Student: How does a binder grip a surface that mixes acidic side chains, aromatic rings and exposed backbone? My target is CutA, a divalent-cation tolerance protein from Nitrososphaerota: MSKAKAVIVVSTFSTEESAAEIGKKLVEKGLCACVNFTKIRSIYSWKGRVEDQPEYIAFFKVAKGSAKALKEELARVHPYDVPEIVEIKMSDVSKPYLSWLVDAESAHRVAKKRDHPSKR

My starting nanobody is: QVQLQESGGGLVQPGGSLRLSCAASGRTVSSYIMSWFRQAPGKEREFVAVANWRKGNTFYADSVQGRFTVSRDDAKNTVYLQMNSLKPEDTAVYYCAIQEIRPFAPGPIYWGQGTQVTVSA

Folding the sequences together gives this model.
């Protein structure tokens, strides 16, 4: 048996509403166990000026074995040209939380396969 | 400075269709992320659709997938939201928004003033 591992995939969105809707779809597809997000300020230089823009940072909690599929789908649906999509290793995860995280992903995948329309 | 003007809202029966327009001034719509949002009375604003024509993708909220379509007319600098098979739960003020895209960072977001859509028997 492989040992379960988890990572956080980080991304940012321009609005709370798009973070919520995209995050919901990714959880529903079983591509991650959950997502949290919150408002942040993004400070950066652009054309000689310092910008200060609101964004929403999202933390996708995902089993390591699912991280590639999550990142690929996130890049596909993300509204930005070059979105921030960063994988952060979890150096240590409490065992009950890790167990829940893996089970939550598997439960959505089993339900999705059972509900997926059979196609020719 | 960018200004957005929505139009095309109105009263329609369930199952009907409307096309909303969002005319932009000051900047071309093809160089931006264009989004539609809506807000029903007493509810939080919710996402409807987003298009990035440079990247060539669109994304729709589940509640409207398959019924709503975003398109554009570059000559008129206008974005459209075609709304088909309308339901009473689609009743809301609809807002367009644009956001200047920097390749790796957010730019400012600009909001329109909104147009009312009412779906009622």
């Amino acid at each position: 048996m492989s040992k379960a591992k988890a990572v956080i995939v980080v991304s940012t969105f321009s609005t709370e509403e798009s973070a919520a809707e995209i995050g919901k779809k990714l959880v529903e597809k079983g591509l991650c166990a959950c997502v949290n997000f919150t408002k942040i300020r993004s400070i950066y230089s652009w054309k000689g000026r310092v910008e200060d823009q609101p964004e929403y940072i999202a933390f996708f909690k995902v089993a390591k074995g699912s991280a590639k599929a999550l990142k690929e789908e996130l890049a596909r649906v993300h509204p930005y040209d070059v979105p921030e999509i960063v994988e952060i290793k979890m150096s240590d995860v409490s065992k009950p939380y890790l167990s829940w995280l893996v089970d939550a992903e598997s439960a959505h995948r089993v339900a999705k396969k059972r509900d997926h329309p059979s196609k020719r | 400075q960018v200004q957005l003007q929505e139009s095309g809202g109105g009263l329609v029966q369930p199952g009907g269709s409307l096309r909303l327009s969002c005319a932009a001034s000051g900047r071309t719509v093809s160089s931006y992320i264009m989004s539609w949002f809506r807000q029903a009375p007493g509810k939080e604003r919710e996402f409807v659709a987003v298009a990035n024509w440079r990247k060539g993708n669109t994304f729709y909220a589940d509640s409207v997938q398959g019924r709503f379509t975003v398109s554009r007319d570059d000559a008129k600098n206008t974005v459209y939201l075609q709304m088909n098979s309308l339901k009473p739960e689609d009743t809301a003020v609809y807002y367009c928004a644009i956001q200047e895209i920097r390749p790796f960072a957010p730019g400012p977001i600009y909001w329109g003033q909104g147009t009312q859509v009412t779906v009622s028997a």

Tutor: It must match polar groups while covering the greasy ones. Every structure and outcome here comes from computer prediction, with no assay behind it. Numbering is sequential along each chain, without antibody conventions. Changed residues are the binder's, and their partners the target's.

Student: Does isoleucine 101 to serine, in CDR3, improve binding, or is it a liability?

Tutor: It improves predicted binding. Isoleucine only lay against target Asp81, whereas serine hydrogen-bonds to it, probably a better match for a polar neighbor. This becomes the parent, the design we build on.

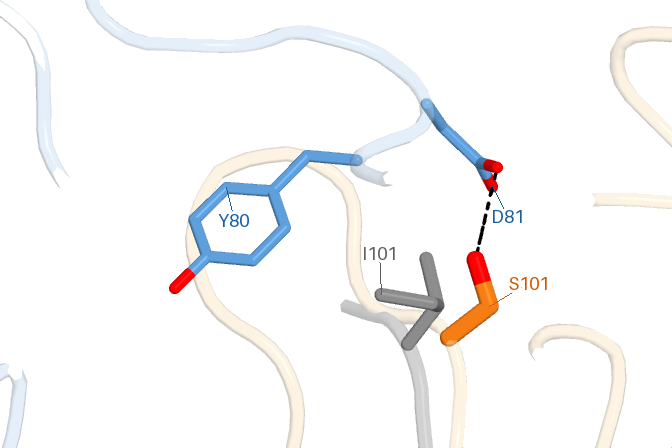
Isoleucine 101 to serine near Tyr80 and Asp81, with the old side chain gray, the new orange and the target blue. The close-ups each come from a single predicted structure, whose polar contacts are dashed; only those that persist from model to model count as bonds in the text.

Student: Are glutamine 99 to glutamate and phenylalanine 104 to methionine, both in CDR3, harmful or helpful?

Tutor: Helpful, the model suggests, and both stay. Glu99 keeps the hydrogen bond to Ser14, while Met104 gives up packing on Tyr44. Binder Pro108 and Ile109 gain contacts with Gln53 and Ser14, so the loop may settle better.

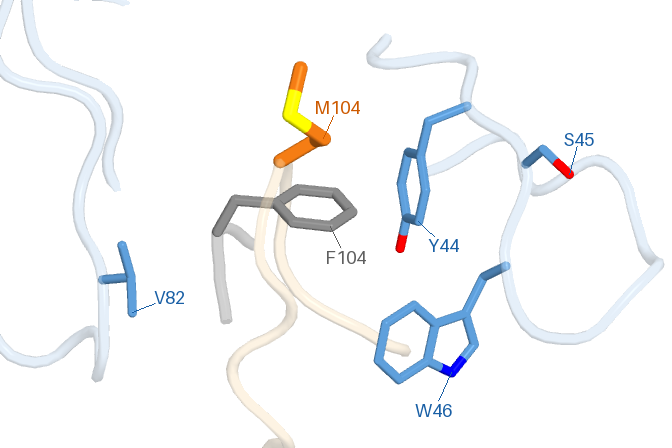
Phenylalanine 104 to methionine near Tyr44, Trp46 and Val82.

Student: Do lysine 55 to valine, phenylalanine 59 to proline and isoleucine 109 to proline weaken the interaction?

Tutor: Yes, severely in the prediction, leaving no reliable complex. In the parent's CDR2, Lys55 bonds to the backbone of Ala75, His78 and Tyr80, which valine's side chain cannot do, and Phe59 covers Glu21, Ile22, Lys25 and Val77. Ile109 rests on Ser14. Any of these losses could matter.

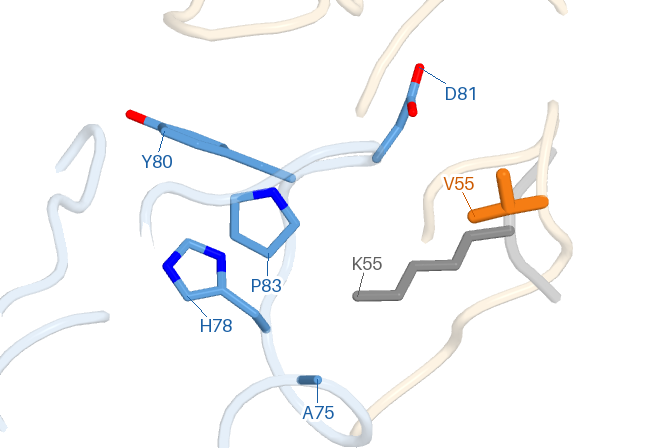
Lysine 55 to valine near Ala75, His78 and Tyr80.

Student: How about arginine 54 to leucine, asparagine 57 to alanine and phenylalanine 59 to glutamate?

Tutor: A major predicted liability, again without a trustworthy arrangement. These CDR2 changes remove a salt bridge to Asp81 and hydrogen bonds to the Arg76 and His78 backbone, and would put negative charge near Glu21.

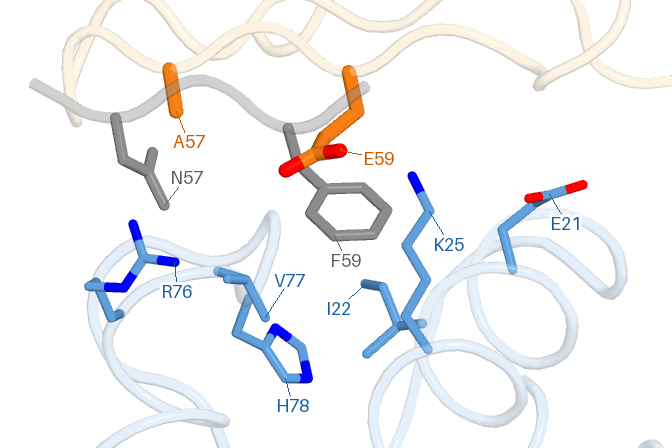
Phenylalanine 59 to glutamate and asparagine 57 to alanine near Glu21, Lys25, Arg76 and His78.

Student: Is alanine 105 to arginine, in CDR3, harmful or helpful?

Tutor: Neither, by the computation, so the parent stays. Arginine keeps the Tyr44 packing, bonds to Ser42 and forms a salt bridge with Glu55. But binder Ser101 loses its bond to Asp81 and Arg102 its packing on Tyr44, perhaps cancelling the gain.

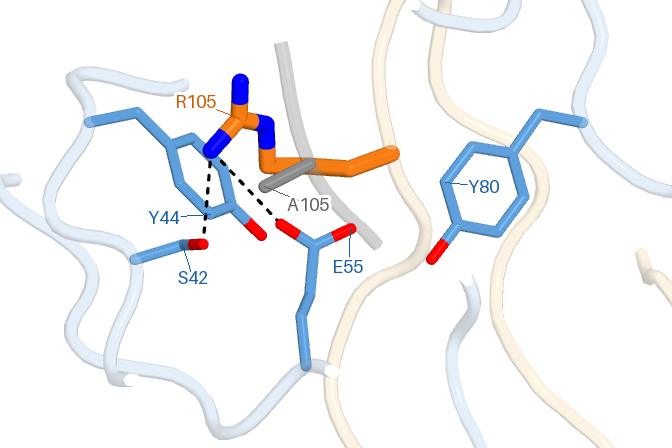
Alanine 105 to arginine near Ser42, Tyr44 and Glu55.

Student: Do methionine 34 to threonine and methionine 104 to glycine weaken the interaction?

Tutor: No, the modelled interaction tightens, and both carry forward. Position 34, in CDR1, has no lasting target contact either way. Met104 merely grazed Glu55, while glycine bonds backbone to backbone with Val82. Shedding the side chain may allow a closer approach, though Thr34 could contribute indirectly.

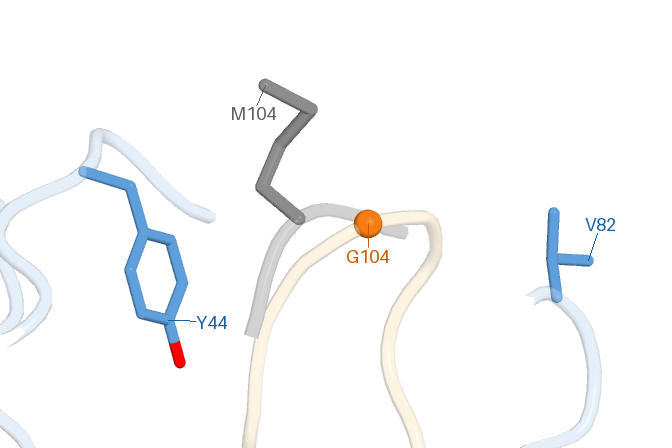
Methionine 104 to glycine near Tyr44 and Val82.

Student: What about asparagine 57 to threonine, alanine 105 to histidine and proline 106 to histidine?

Tutor: Together they improve predicted binding, giving a new parent. Thr57 loses the bonds to Arg76 and His78, but His105 adds one to Glu55. His106 keeps proline's backbone bond to Tyr44, bonds to Gln53 and packs against Ser14 and Tyr80. Binder Gly104 also reaches Thr12. Rings that can hydrogen-bond plausibly suit these polar, aromatic strands.

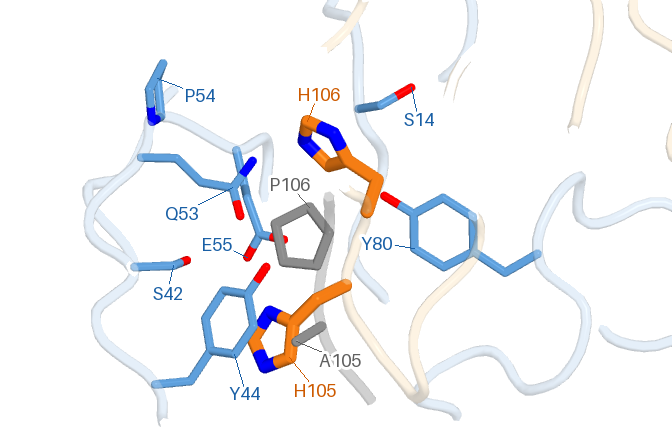
Proline 106 and alanine 105, each to histidine, near Tyr44, Gln53 and Glu55.

Student: Is glutamate 99 to tryptophan harmful or helpful?

Tutor: Harmful, the prediction says. Tryptophan packs on Ser14 and Pro79 but forfeits the Ser14 hydrogen bond that glutamine and glutamate both made. Binder Ile33 also loses Tyr80, possibly through crowding.

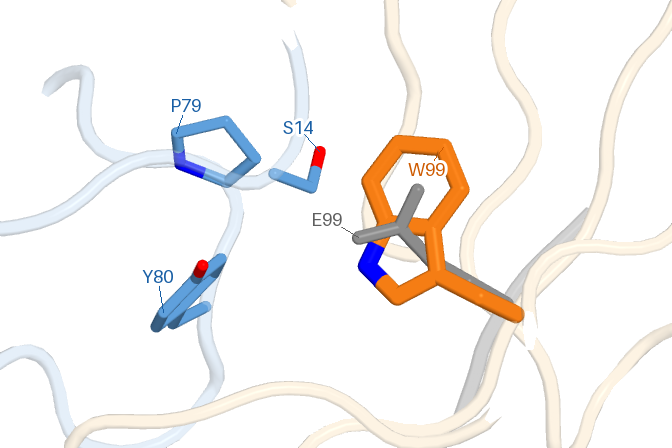
Glutamate 99 to tryptophan near Ser14, Pro79 and Tyr80.

Student: Do arginine 102 to serine, histidine 106 to leucine and glycine 107 to threonine weaken the interaction?

Tutor: Yes, greatly, as modelled. Ser102 still touches Trp46 but lacks arginine's salt bridge to Glu51 and bond to Tyr44, and Leu106 loses the Gln53 bonds. Thr107's new bond to Tyr44 apparently cannot compensate.

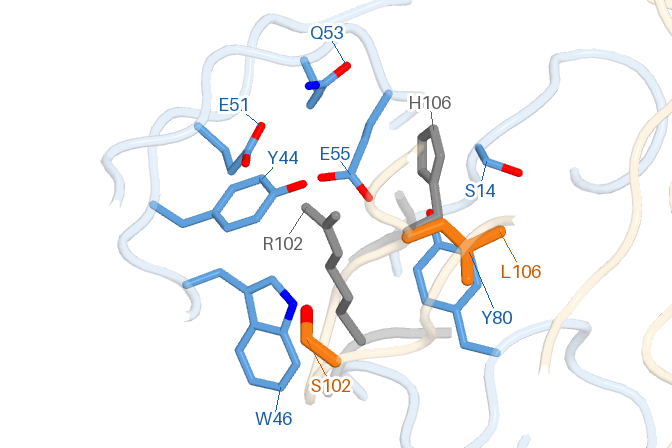
Histidine 106 to leucine and arginine 102 to serine near Tyr44, Trp46, Glu51 and Gln53.

Student: And serine 101 to asparagine with isoleucine 109 to valine?

Tutor: A predicted liability. Asparagine keeps serine's contacts with Asp81, but the shorter valine scarcely reaches Ser14. Binder Gly104 and His106 lose backbone bonds to Thr12 and Gln53, suggesting that the loop shifts.

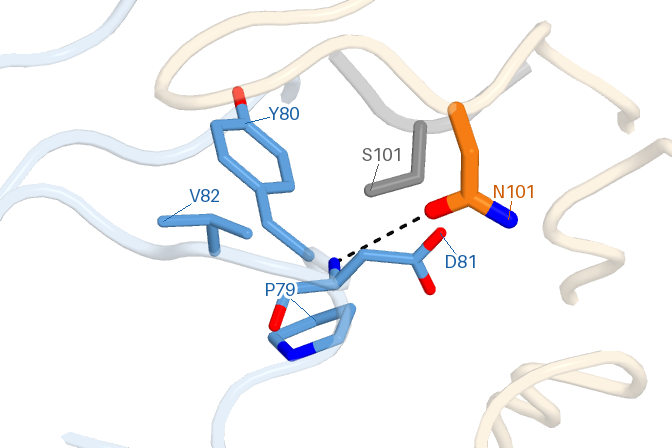
Serine 101 to asparagine near Tyr80, Asp81 and Val82.

Student: Are asparagine 52 to tyrosine and glycine 104 to leucine harmful or helpful?

Tutor: Very harmful, it appears, with no convincing complex predicted. In the parent, CDR2's Asn52 bonds to Asp81 and the Pro79 backbone, and Gly104 to Thr12 and Val82. Added bulk could disrupt either spot.

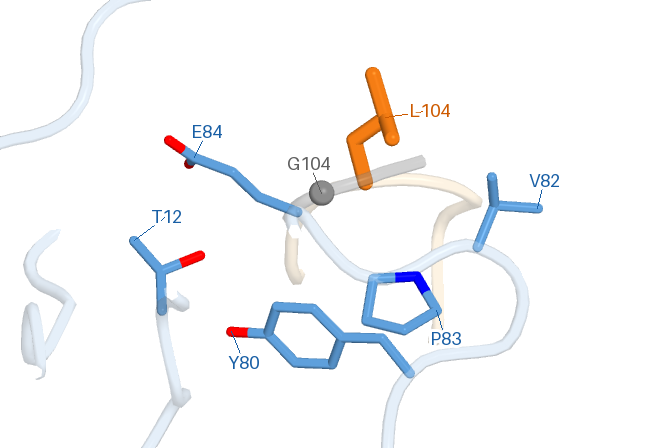
Glycine 104 to leucine near Thr12 and Val82.

Student: Do asparagine 52 to lysine and isoleucine 109 to asparagine weaken the interaction?

Tutor: Yes, drastically in the model, which cannot place the binder with confidence. Lysine might seem to suit Asp81, but it may be too long to copy asparagine's bonds, and Ile109's nonpolar contact with Ser14 goes too.

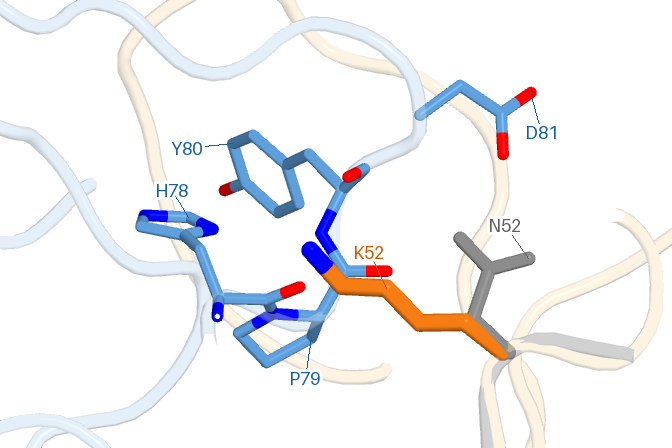
Asparagine 52 to lysine, overlaid on the parent's pose, near Pro79 and Asp81.

Student: How does isoleucine 109 to glutamine fare alone?

Tutor: It is a large predicted liability. The Ser14 contact disappears, and binder Ile33 comes away from Pro79 and Tyr80. Isoleucine may brace the wider interface, although its partner is polar.

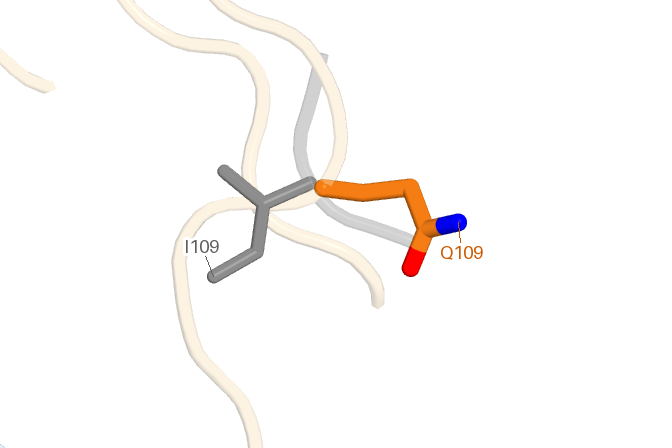
Isoleucine 109 to glutamine, with the parent overlaid on the variant's pose.

Student: Are valine 50 to tyrosine and isoleucine 109 to valine harmful or helpful?

Tutor: Harmful, by prediction. In CDR2, Tyr50 keeps Pro79, adds Ile22 and His78, and bonds to the Val77 backbone. Yet Val109 again only brushes Ser14, and binder His106 loses a bond to Gln53. Tyrosine's own effect remains unknown.

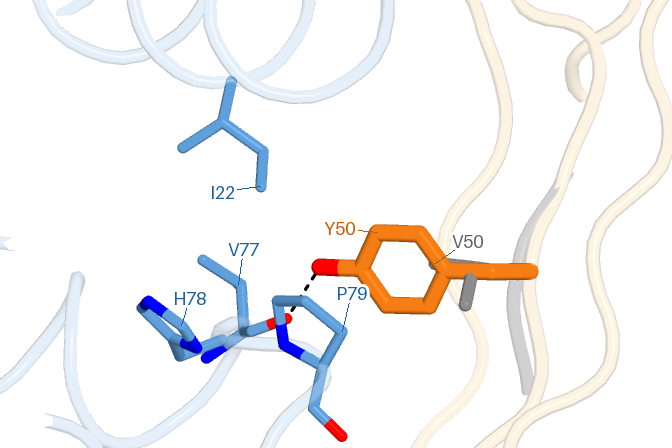
Valine 50 to tyrosine near Ile22, Val77, His78 and Pro79.

Student: Do asparagine 52 to arginine and glutamate 100 to isoleucine weaken the interaction?

Tutor: Yes, predicted binding falls sharply. Arginine abandons asparagine's bonds and takes over the backbone of Ala75, His78 and Tyr80 from binder Lys55, so the two cations seem to compete. CDR3's position 100 loses only faint contact with Trp46 and Lys47.

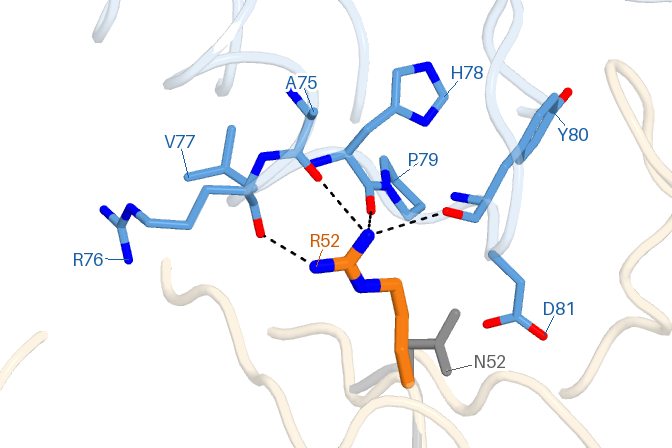
Asparagine 52 to arginine near Ala75, His78, Pro79 and Tyr80.

Student: Does glycine 107 to tryptophan improve binding?

Tutor: It is a liability in the model. The ring hardly meets Glu51 or Gln53, while binder Pro103 loses Val82 and His106 a bond to Gln53. Glycine barely met the target either, so its flexibility may be what counts.

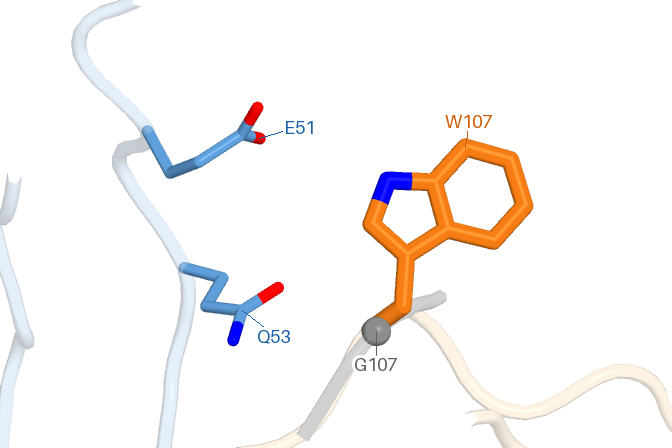
Glycine 107 to tryptophan near Glu51 and Gln53.

Student: Are phenylalanine 59 to methionine and glycine 107 to histidine harmful or helpful?

Tutor: Strongly harmful, as computed. Methionine keeps Ile22 and Lys25 but loses Glu21 and Val77, perhaps for want of a broad ring. His107 just skims Tyr44, and neighboring His106 loses its bonds to Gln53.

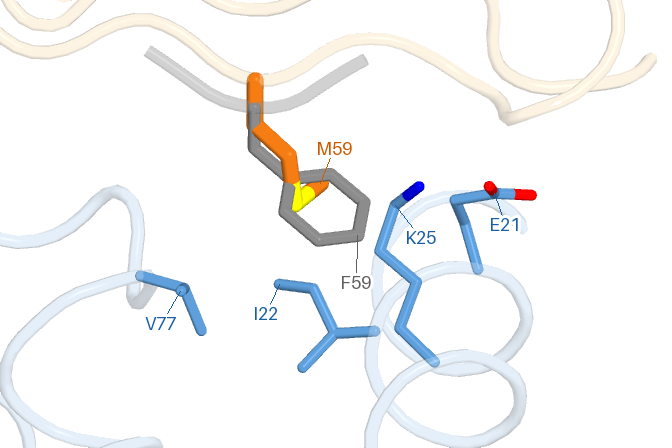
Phenylalanine 59 to methionine near Glu21, Ile22, Lys25 and Val77.

Student: Do asparagine 52 to serine, histidine 105 to proline and histidine 106 to alanine weaken the interaction?

Tutor: Yes, they weaken the predicted interaction. Ser52 holds Pro79 but loses Asp81, and the histidines' bonds to Glu55 and Gln53 vanish. The remaining contacts with Tyr44 and Tyr80 seem insufficient to make up for that.

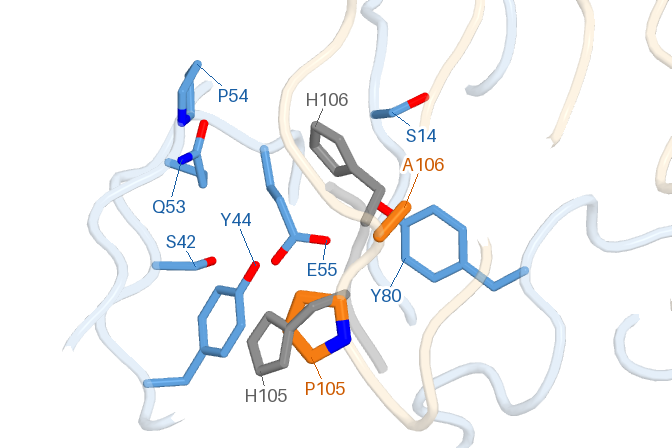
Histidine 106 to alanine and histidine 105 to proline near Tyr44, Gln53 and Glu55.

Student: Which design comes out best?

Tutor: The parent with Thr34, Thr57, Glu99, Ser101, Gly104, His105 and His106. Its interface is confidently modelled, and its predicted binding far exceeds the start's: QVQLQESGGGLVQPGGSLRLSCAASGRTVSSYITSWFRQAPGKEREFVAVANWRKGTTFYADSVQGRFTVSRDDAKNTVYLQMNSLKPEDTAVYYCAIEESRPGHHGPIYWGQGTQVTVSA

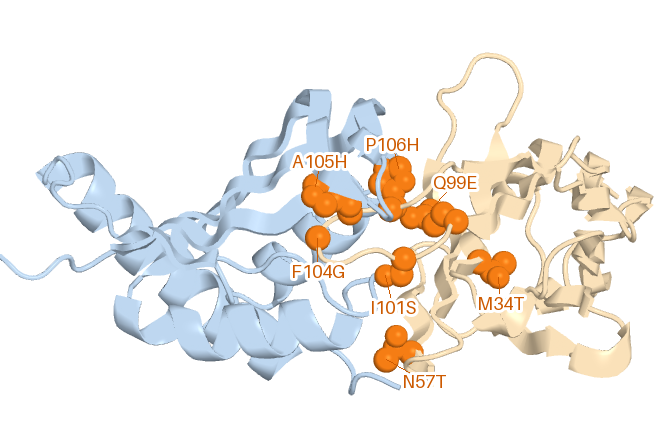
The final complex, target pale blue and binder pale orange, with changed side chains as orange spheres.

Student: So what does this target want?

Tutor: In CDR2, the predictions favor compact, polar Asn52 and positive Arg54 at Asp81, Lys55 against the target's exposed backbone, and aromatic Phe59 over Ile22 and Val77. Framework Phe37, Arg45 and Phe47 meet the helix around Glu17 throughout.

In CDR3, they favor hydrogen-bonding side chains at 99 and 101, Arg102 for Glu51, histidines at 105 and 106 for Glu55 and Gln53, glycines at 104 and 107, and isoleucine at 109. They disfavor bulk at 52, 99 and 107, and shorter or polar replacements at 109. The evidence is clearest for 99, 101, 107 and 109, where single changes shift the outcome; most other preferences are inferred from combinations.